Comparing minibinder variants against FliL

The target is the flagellar protein FliL from Pseudoalteromonadaceae.

Target sequence: MNRICIALMAFLLVCVSTNSRAESTVGYFGFEPDIITNYIGQSNKKLGYVRVTVDLMLDDVSNIAVVEHHTPLLRDAIVQILSKEPEETIKSLTGREEIRQRCAEKLKTLLKEETGQEIIREVLFTKYLYH

Starting binder sequence: SLELLREVVEVGLNSSAKTPAGMFDVAIAEYKRRGGDPEVAKLLERYRKMAAGYPSRPKSDKEVFRKMMLGVIHLLQ

The two are predicted to dock like this:
Amino acid sequence: MNRICIALMAFLLVCVSTNSRAESTVGYFGFEPDIITNYIGQSNKKLGYVRVTVDLMLDDVSNIAVVEHHTPLLRDAIVQILSKEPEETIKSLTGREEIRQRCAEKLKTLLKEETGQEIIREVLFTKYLYH
Amino acid sequence: SLELLREVVEVGLNSSAKTPAGMFDVAIAEYKRRGGDPEVAKLLERYRKMAAGYPSRPKSDKEVFRKMMLGVIHLLQ
Repeated sequence: MNRICIALMAFLLVCVSTNSRAESTVGYFGFEPDIITNYIGQSNKKLGYVRVTVDLMLDDVSNIAVVEHHTPLLRDAIVQILSKEPEETIKSLTGREEIRQRCAEKLKTLLKEETGQEIIREVLFTKYLYH
Repeated sequence: SLELLREVVEVGLNSSAKTPAGMFDVAIAEYKRRGGDPEVAKLLERYRKMAAGYPSRPKSDKEVFRKMMLGVIHLLQ
């Protein structure tokens, strides 16, 4: 094997090794279907509803299966938090962000208790509708 | 105002920033420069802090920034 072929093989091996490290990536998990719950209209005492698309940003894509396994636990926690919120909180920018933060804290705690690991990096609302 | 947010997402993505937090810094600066809502700017700063908590992963860093900005956009509906 001549010098040029050896140099090309060494260069290709370096490139391949670099590519092998790309497998560790952020994971995403979306709750399906959307989370829907009711709230009581403050001024009219009528039921309203809120629909939220909730996405989880995970520390690693390999953790999606763990999150899928715990979906009923996590989904129920989000419903419990949303169902207790007054209309004013649901409809305000500050209130919606506070709800998201409470959901994030709760889901991180629940999943850490079940798995012993800090798996969830963030909770995002990628759709937020109310009526 | 939502169109302004969508525009600054592209500014952050097309910037020279190497991290999601850096992309947020560029987007926030542009948002403020264009007269964006101060309350929204405070929200963007909060999300910038969240982004800074992520370990940098070059293959996914733009996706992290895009997903978080989408989260901000949908809170504002």

Nothing here rests on a measurement; the structures and binding outcomes are all predictions.

Round 1 makes the edit K67L in the binder's fourth helix, where K67 lies against target Y28 and forms a salt bridge with target D55. The predicted effect is negative, so the starting design remains the baseline. The variant has no reliable pose to inspect, but leucine cannot pair with an aspartate, and losing that charge partner is a likely cost.

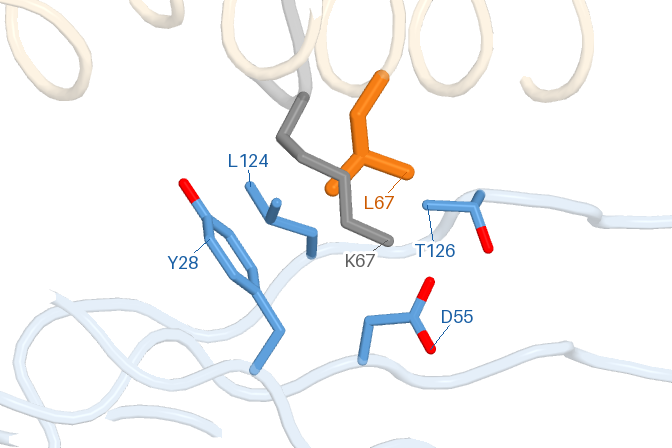
K67L, with the old side chain in gray, the new one in orange and target Y28, D55, L124 and T126 in blue. Each close-up shows one of several predicted models, with close polar atoms joined by dashes; the discussion ignores those that don't recur across predictions.

Round 2 tries M68V, shortening a helix 4 residue that touches target M57. Predicted binding is about unchanged, and the edit is not kept. Valine only grazes target L124, while binder Y47 and M50 pick up contacts with target E97 and L124, respectively. Those gains may offset the missing methionine contact.

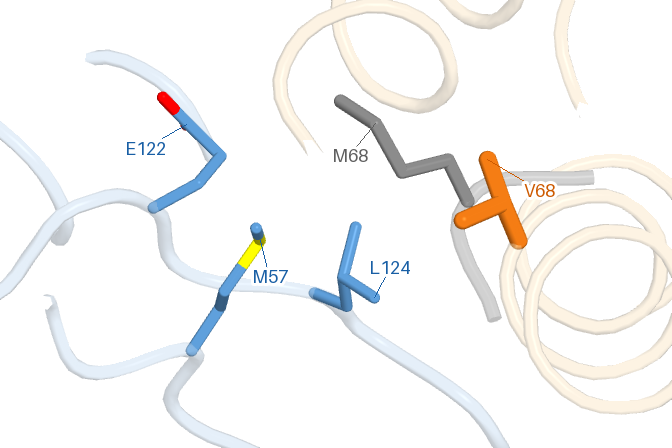
M68V beside target M57, E122 and L124.

In round 3 the edit is L75A, also in helix 4. The leucine side chain rests against target R96 and F125, and its backbone hydrogen-bonds to R96. The variant underperforms in silico and is set aside. It cannot be placed on the target with confidence. Since alanine keeps the same backbone groups, the lost side-chain packing is the more plausible cause.

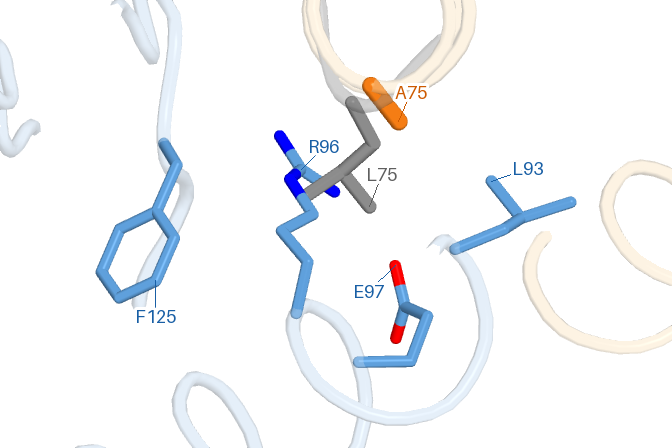
L75A with target L93, R96, E97 and F125.

Round 4 moves to binder helix 3 with R46Y. The arginine runs alongside target E97 and makes a salt bridge to it. This edit is predicted to diminish binding, so R46 stays. No dependable pose emerges, though the chemistry suggests a reason: a neutral, rigid ring is a poor substitute for a flexible positive side chain next to a glutamate.

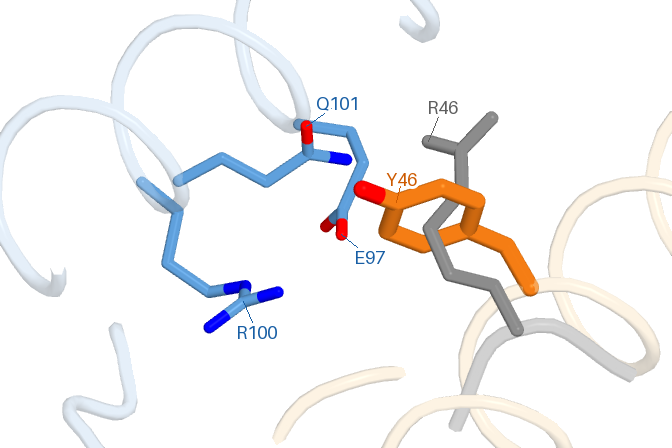
R46Y near target E97, R100 and Q101.

Round 5 tests G71E at a helix 4 glycine that only brushes target F125. The result is a poorer predicted binder, and the baseline holds. The bound arrangement is uncertain. Glycine lets a helix approach its partner closely, so glutamate may be too long for the space, or its charge may end up buried without a partner.

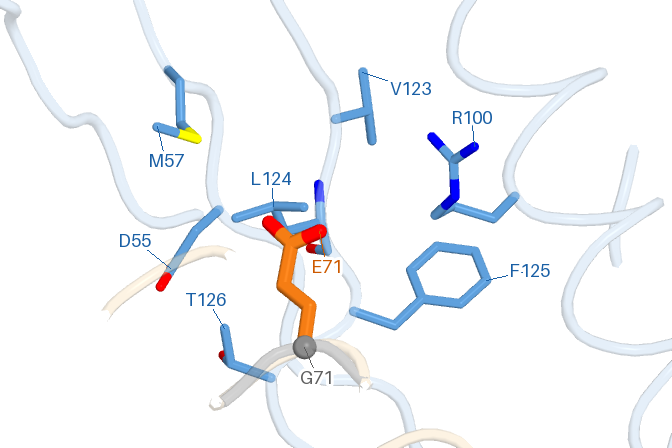
G71E laid onto the baseline pose, among target residues including D55, R100, L124 and F125.

Round 6 brings M50Y to helix 3, where the methionine contacts target R100 and E122. The predicted effect is negative and M50 is retained. Without a trustworthy pose, the explanation is tentative: methionine can bend around the carbon stems of these charged residues, whereas a broad aromatic ring has fewer ways to fit.

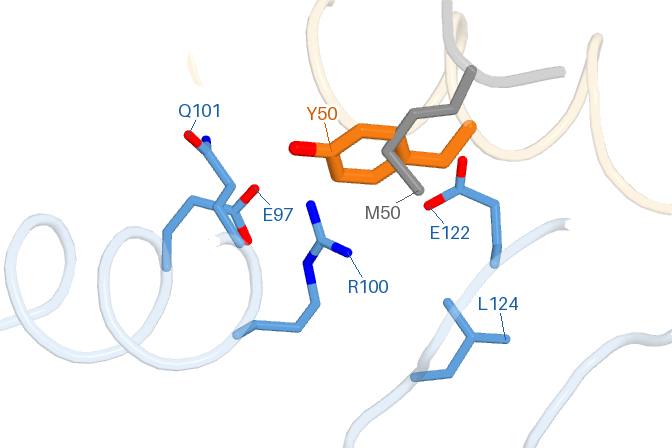
M50Y superimposed on the baseline pose, with target residues including R100, E122 and L124.

The edit in round 7 is H74F. This helix 4 histidine sits against target T126 and K127 and hydrogen-bonds to the T126 backbone. The variant performs about like the baseline in silico and is not adopted. Phenylalanine touches the same residues without the hydrogen bond, and target V26 trades its contact with binder V64 for one with binder R57. The histidine's hydrogen bond therefore looks dispensable.

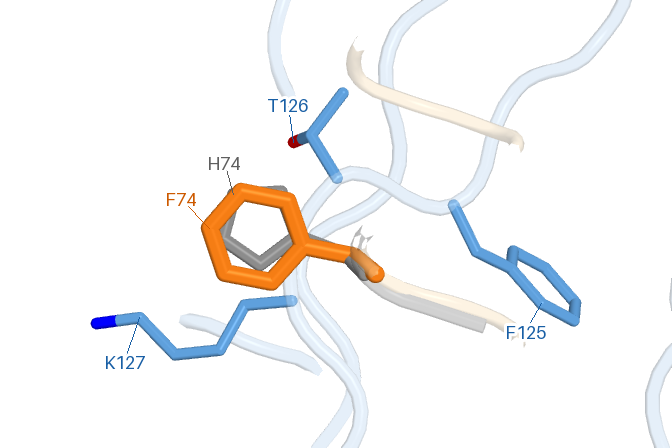
H74F next to target F125, T126 and K127.

Round 8 makes E39V in helix 3, replacing a glutamate that leans on target L93. It is predicted to diminish binding, so the edit is dropped. No confident placement is available to explain why. Valine might seem a natural partner for leucine, but it has less reach than glutamate and is less comfortable in a helix, and either could matter.

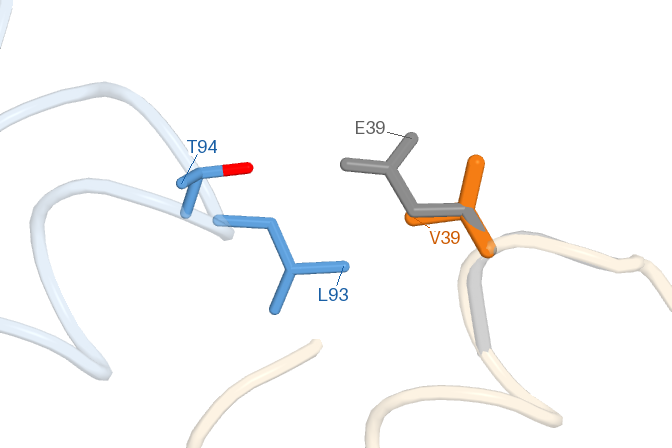
E39V alongside target L93 and T94.

Round 9 tries L75K, at the helix 4 leucine that contacts target R96 and F125 and bonds to R96 through its backbone. This variant is a poorer predicted binder and is not kept. Its pose is unresolved. Lysine would bring positive charge close to the target arginine and, like alanine, may fail to supply compact packing there.

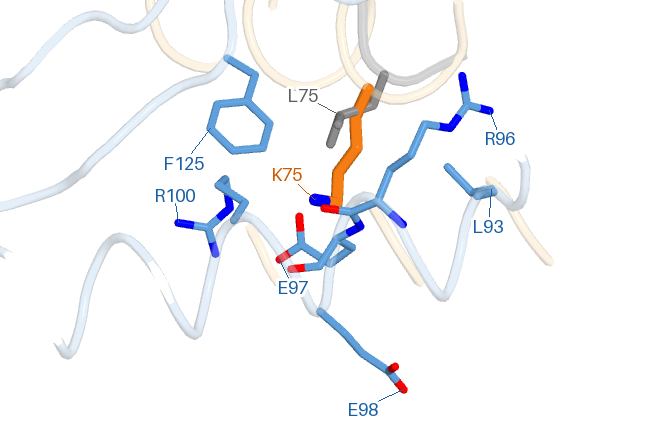
L75K laid over the baseline pose, with target residues including R96, E97 and F125.

Round 10 makes Y54V in the binder loop after helix 3, where the tyrosine touches target V26, M57 and R121. The predicted effect is strongly positive, and this becomes the baseline. Valine keeps M57 and R121 but gives up V26. Binder V64 also loses target V26, while binder L75 gains target E97. The contacts alone do not explain so large a gain, though a smaller side chain may let the binder seat more comfortably.

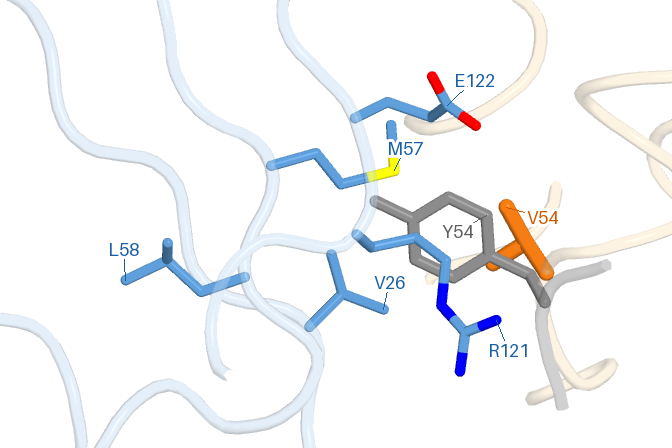
Y54V with target V26, M57, L58, R121 and E122.

Round 11 applies G71S to the helix 4 glycine, which has only a glancing contact with target F125. The variant outperforms the baseline in silico, and the edit is carried forward. Serine meets target L124 and hydrogen-bonds to the backbone of target F125. A short hydroxyl side chain can probably reach this strand's backbone in a gap that does not suit the longer, charged glutamate.

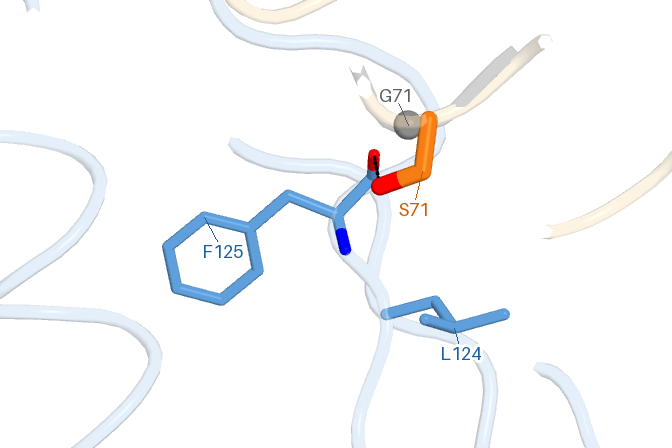
G71S beside target L124 and F125.

In round 12, L76A trims a leucine at the end of helix 4 that rests on target L93. The edit is predicted to boost binding and joins the baseline. Alanine just skims target L93 and R96. Binder H74 switches its hydrogen bond from the backbone of target T126 to that of Y128, binder Q77 also bonds to the Y128 backbone, and binder Y47 loses its packing against target E97. Removing bulk may let the helix end settle differently along the target strand.

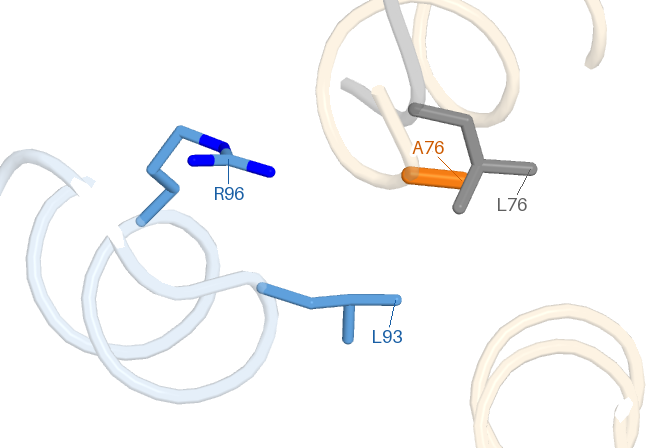
L76A near target L93 and R96.

Round 13 tests G53Y at the end of helix 3, where the glycine backbone hydrogen-bonds to target R121. The predicted effect is neutral, so glycine stays. Tyrosine preserves that bond and adds no contact of its own. Elsewhere, binder R57 gains target T25 and binder Y47 stops packing against target R100. This position seems to contribute mainly through its backbone.

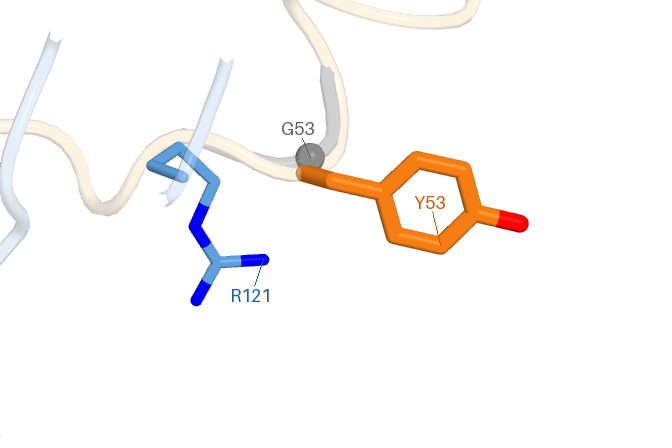
G53Y with target R121.

Round 14 makes L43F, enlarging a helix 3 leucine that nestles against target L93 and E97. The variant is a far poorer predicted binder and is discarded. Phenylalanine touches the same residues, but binder E39 loses its hydrogen bond to target T94, binder H74 shifts back from target Y128 to T126, and packing changes around binder Y47 and L75. The ring may be wedging helix 3 away from the target helix, with effects across the interface.

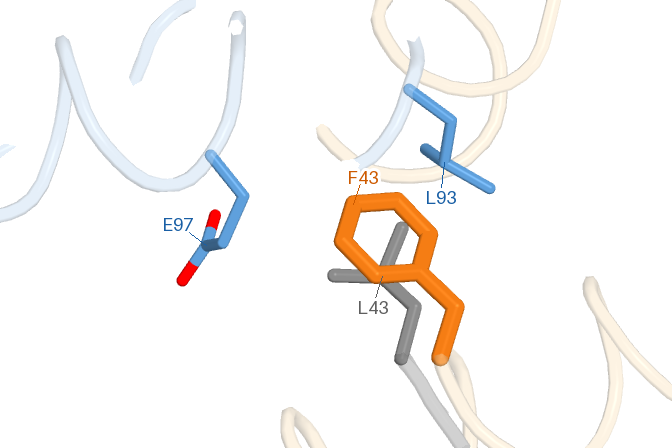
L43F against target L93 and E97.

The edit for round 15 is L75T. In the current baseline, this helix 4 leucine contacts target R96 and hydrogen-bonds to it through the backbone. Predicted binding hardly moves, and leucine is retained. Threonine keeps both interactions and also touches target E97. Its branched, uncharged side chain may offer packing that alanine and lysine do not, although those were tried on an earlier baseline.

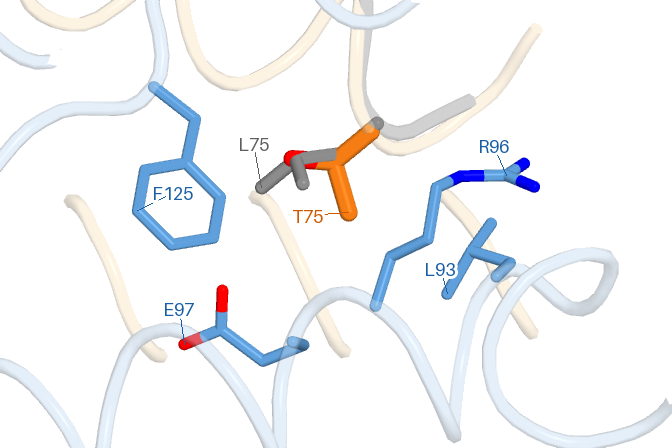
L75T among target L93, R96, E97 and F125.

Round 16 tries H74A in helix 4, where the histidine now lies against target T126 and K127 and bonds to the backbone of target Y128. The result is a better predicted binder, which becomes the baseline. Alanine still touches T126 and K127 without the hydrogen bond. Binder L75 regains target F125, while binder Y47 loses packing with target R100. Given that phenylalanine makes little difference in round 7, smaller size is the likely benefit.

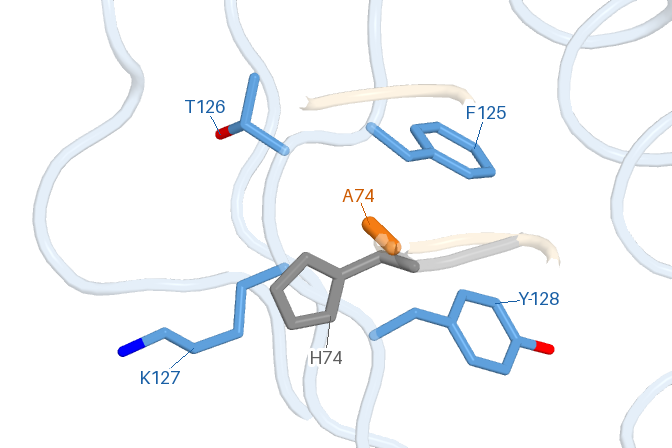
H74A beside target F125, T126, K127 and Y128.

Round 17 makes M68W, at a helix 4 methionine that now contacts target M57 and L124. The variant is roughly level with the baseline in silico, so it is not adopted. Tryptophan keeps those partners and adds target E122, and binder R57 gains a salt bridge to target D59. However, binder E63, V64 and L70 lose target Y28, V26 and T126, respectively, so the gains and losses may cancel.

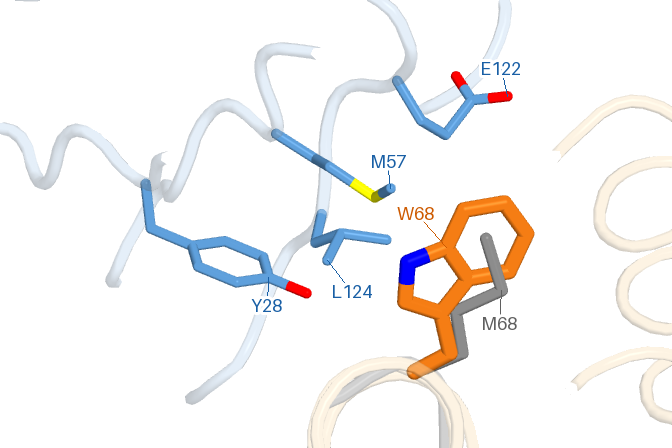
M68W with target Y28, M57, E122 and L124.

The best design overall is the round 16 variant, which carries Y54V, G71S, H74A and L76A. It is a far better predicted binder than the start, and its interface is modelled with confidence.

Final binder sequence: SLELLREVVEVGLNSSAKTPAGMFDVAIAEYKRRGGDPEVAKLLERYRKMAAGVPSRPKSDKEVFRKMMLSVIALAQ

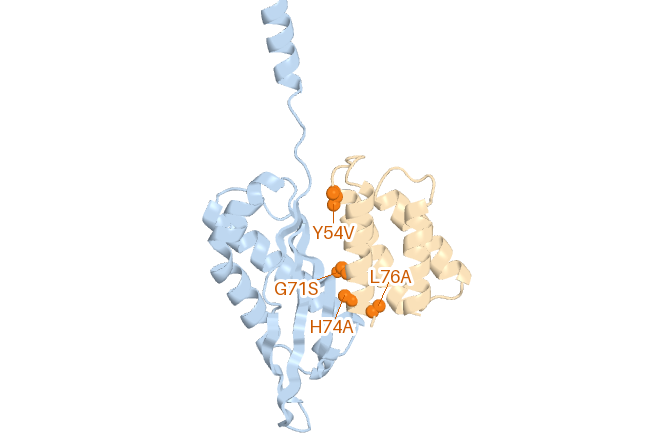
The whole final complex, with the target in pale blue, the binder in pale orange and the side chains that differ from the start as orange spheres.

Against FliL, the predictions favor a binder that engages both the target helix around L93 to Q101 and the neighboring strands. On binder helix 3, that means glutamate at 39 to reach target L93 and T94, leucine at 43 against target L93 and E97, arginine at 46 to pair with target E97, and flexible methionine at 50 against target R100 and E122. Aromatic replacements at 43, 46 and 50 are all predicted to diminish binding, most severely at 43.

On binder helix 4, the predictions favor a positive side chain at 67 for target D55, a small hydrogen-bonding one at 71 for the backbone of target F125, and a medium, uncharged one such as leucine or threonine at 75 against target R96. Things to avoid are leucine at 67, glutamate at 71, and alanine or lysine at 75.

Elsewhere on the binder, compact residues are preferred: valine at 54 against target M57 and R121, and alanine at 74 and 76. Positions 53 and 68 tolerate the size changes tried, without a predicted gain. Overall, the predictions favor keeping the salt bridges and trimming bulk at selected sites, and none of the aromatic substitutions tried improves on its baseline.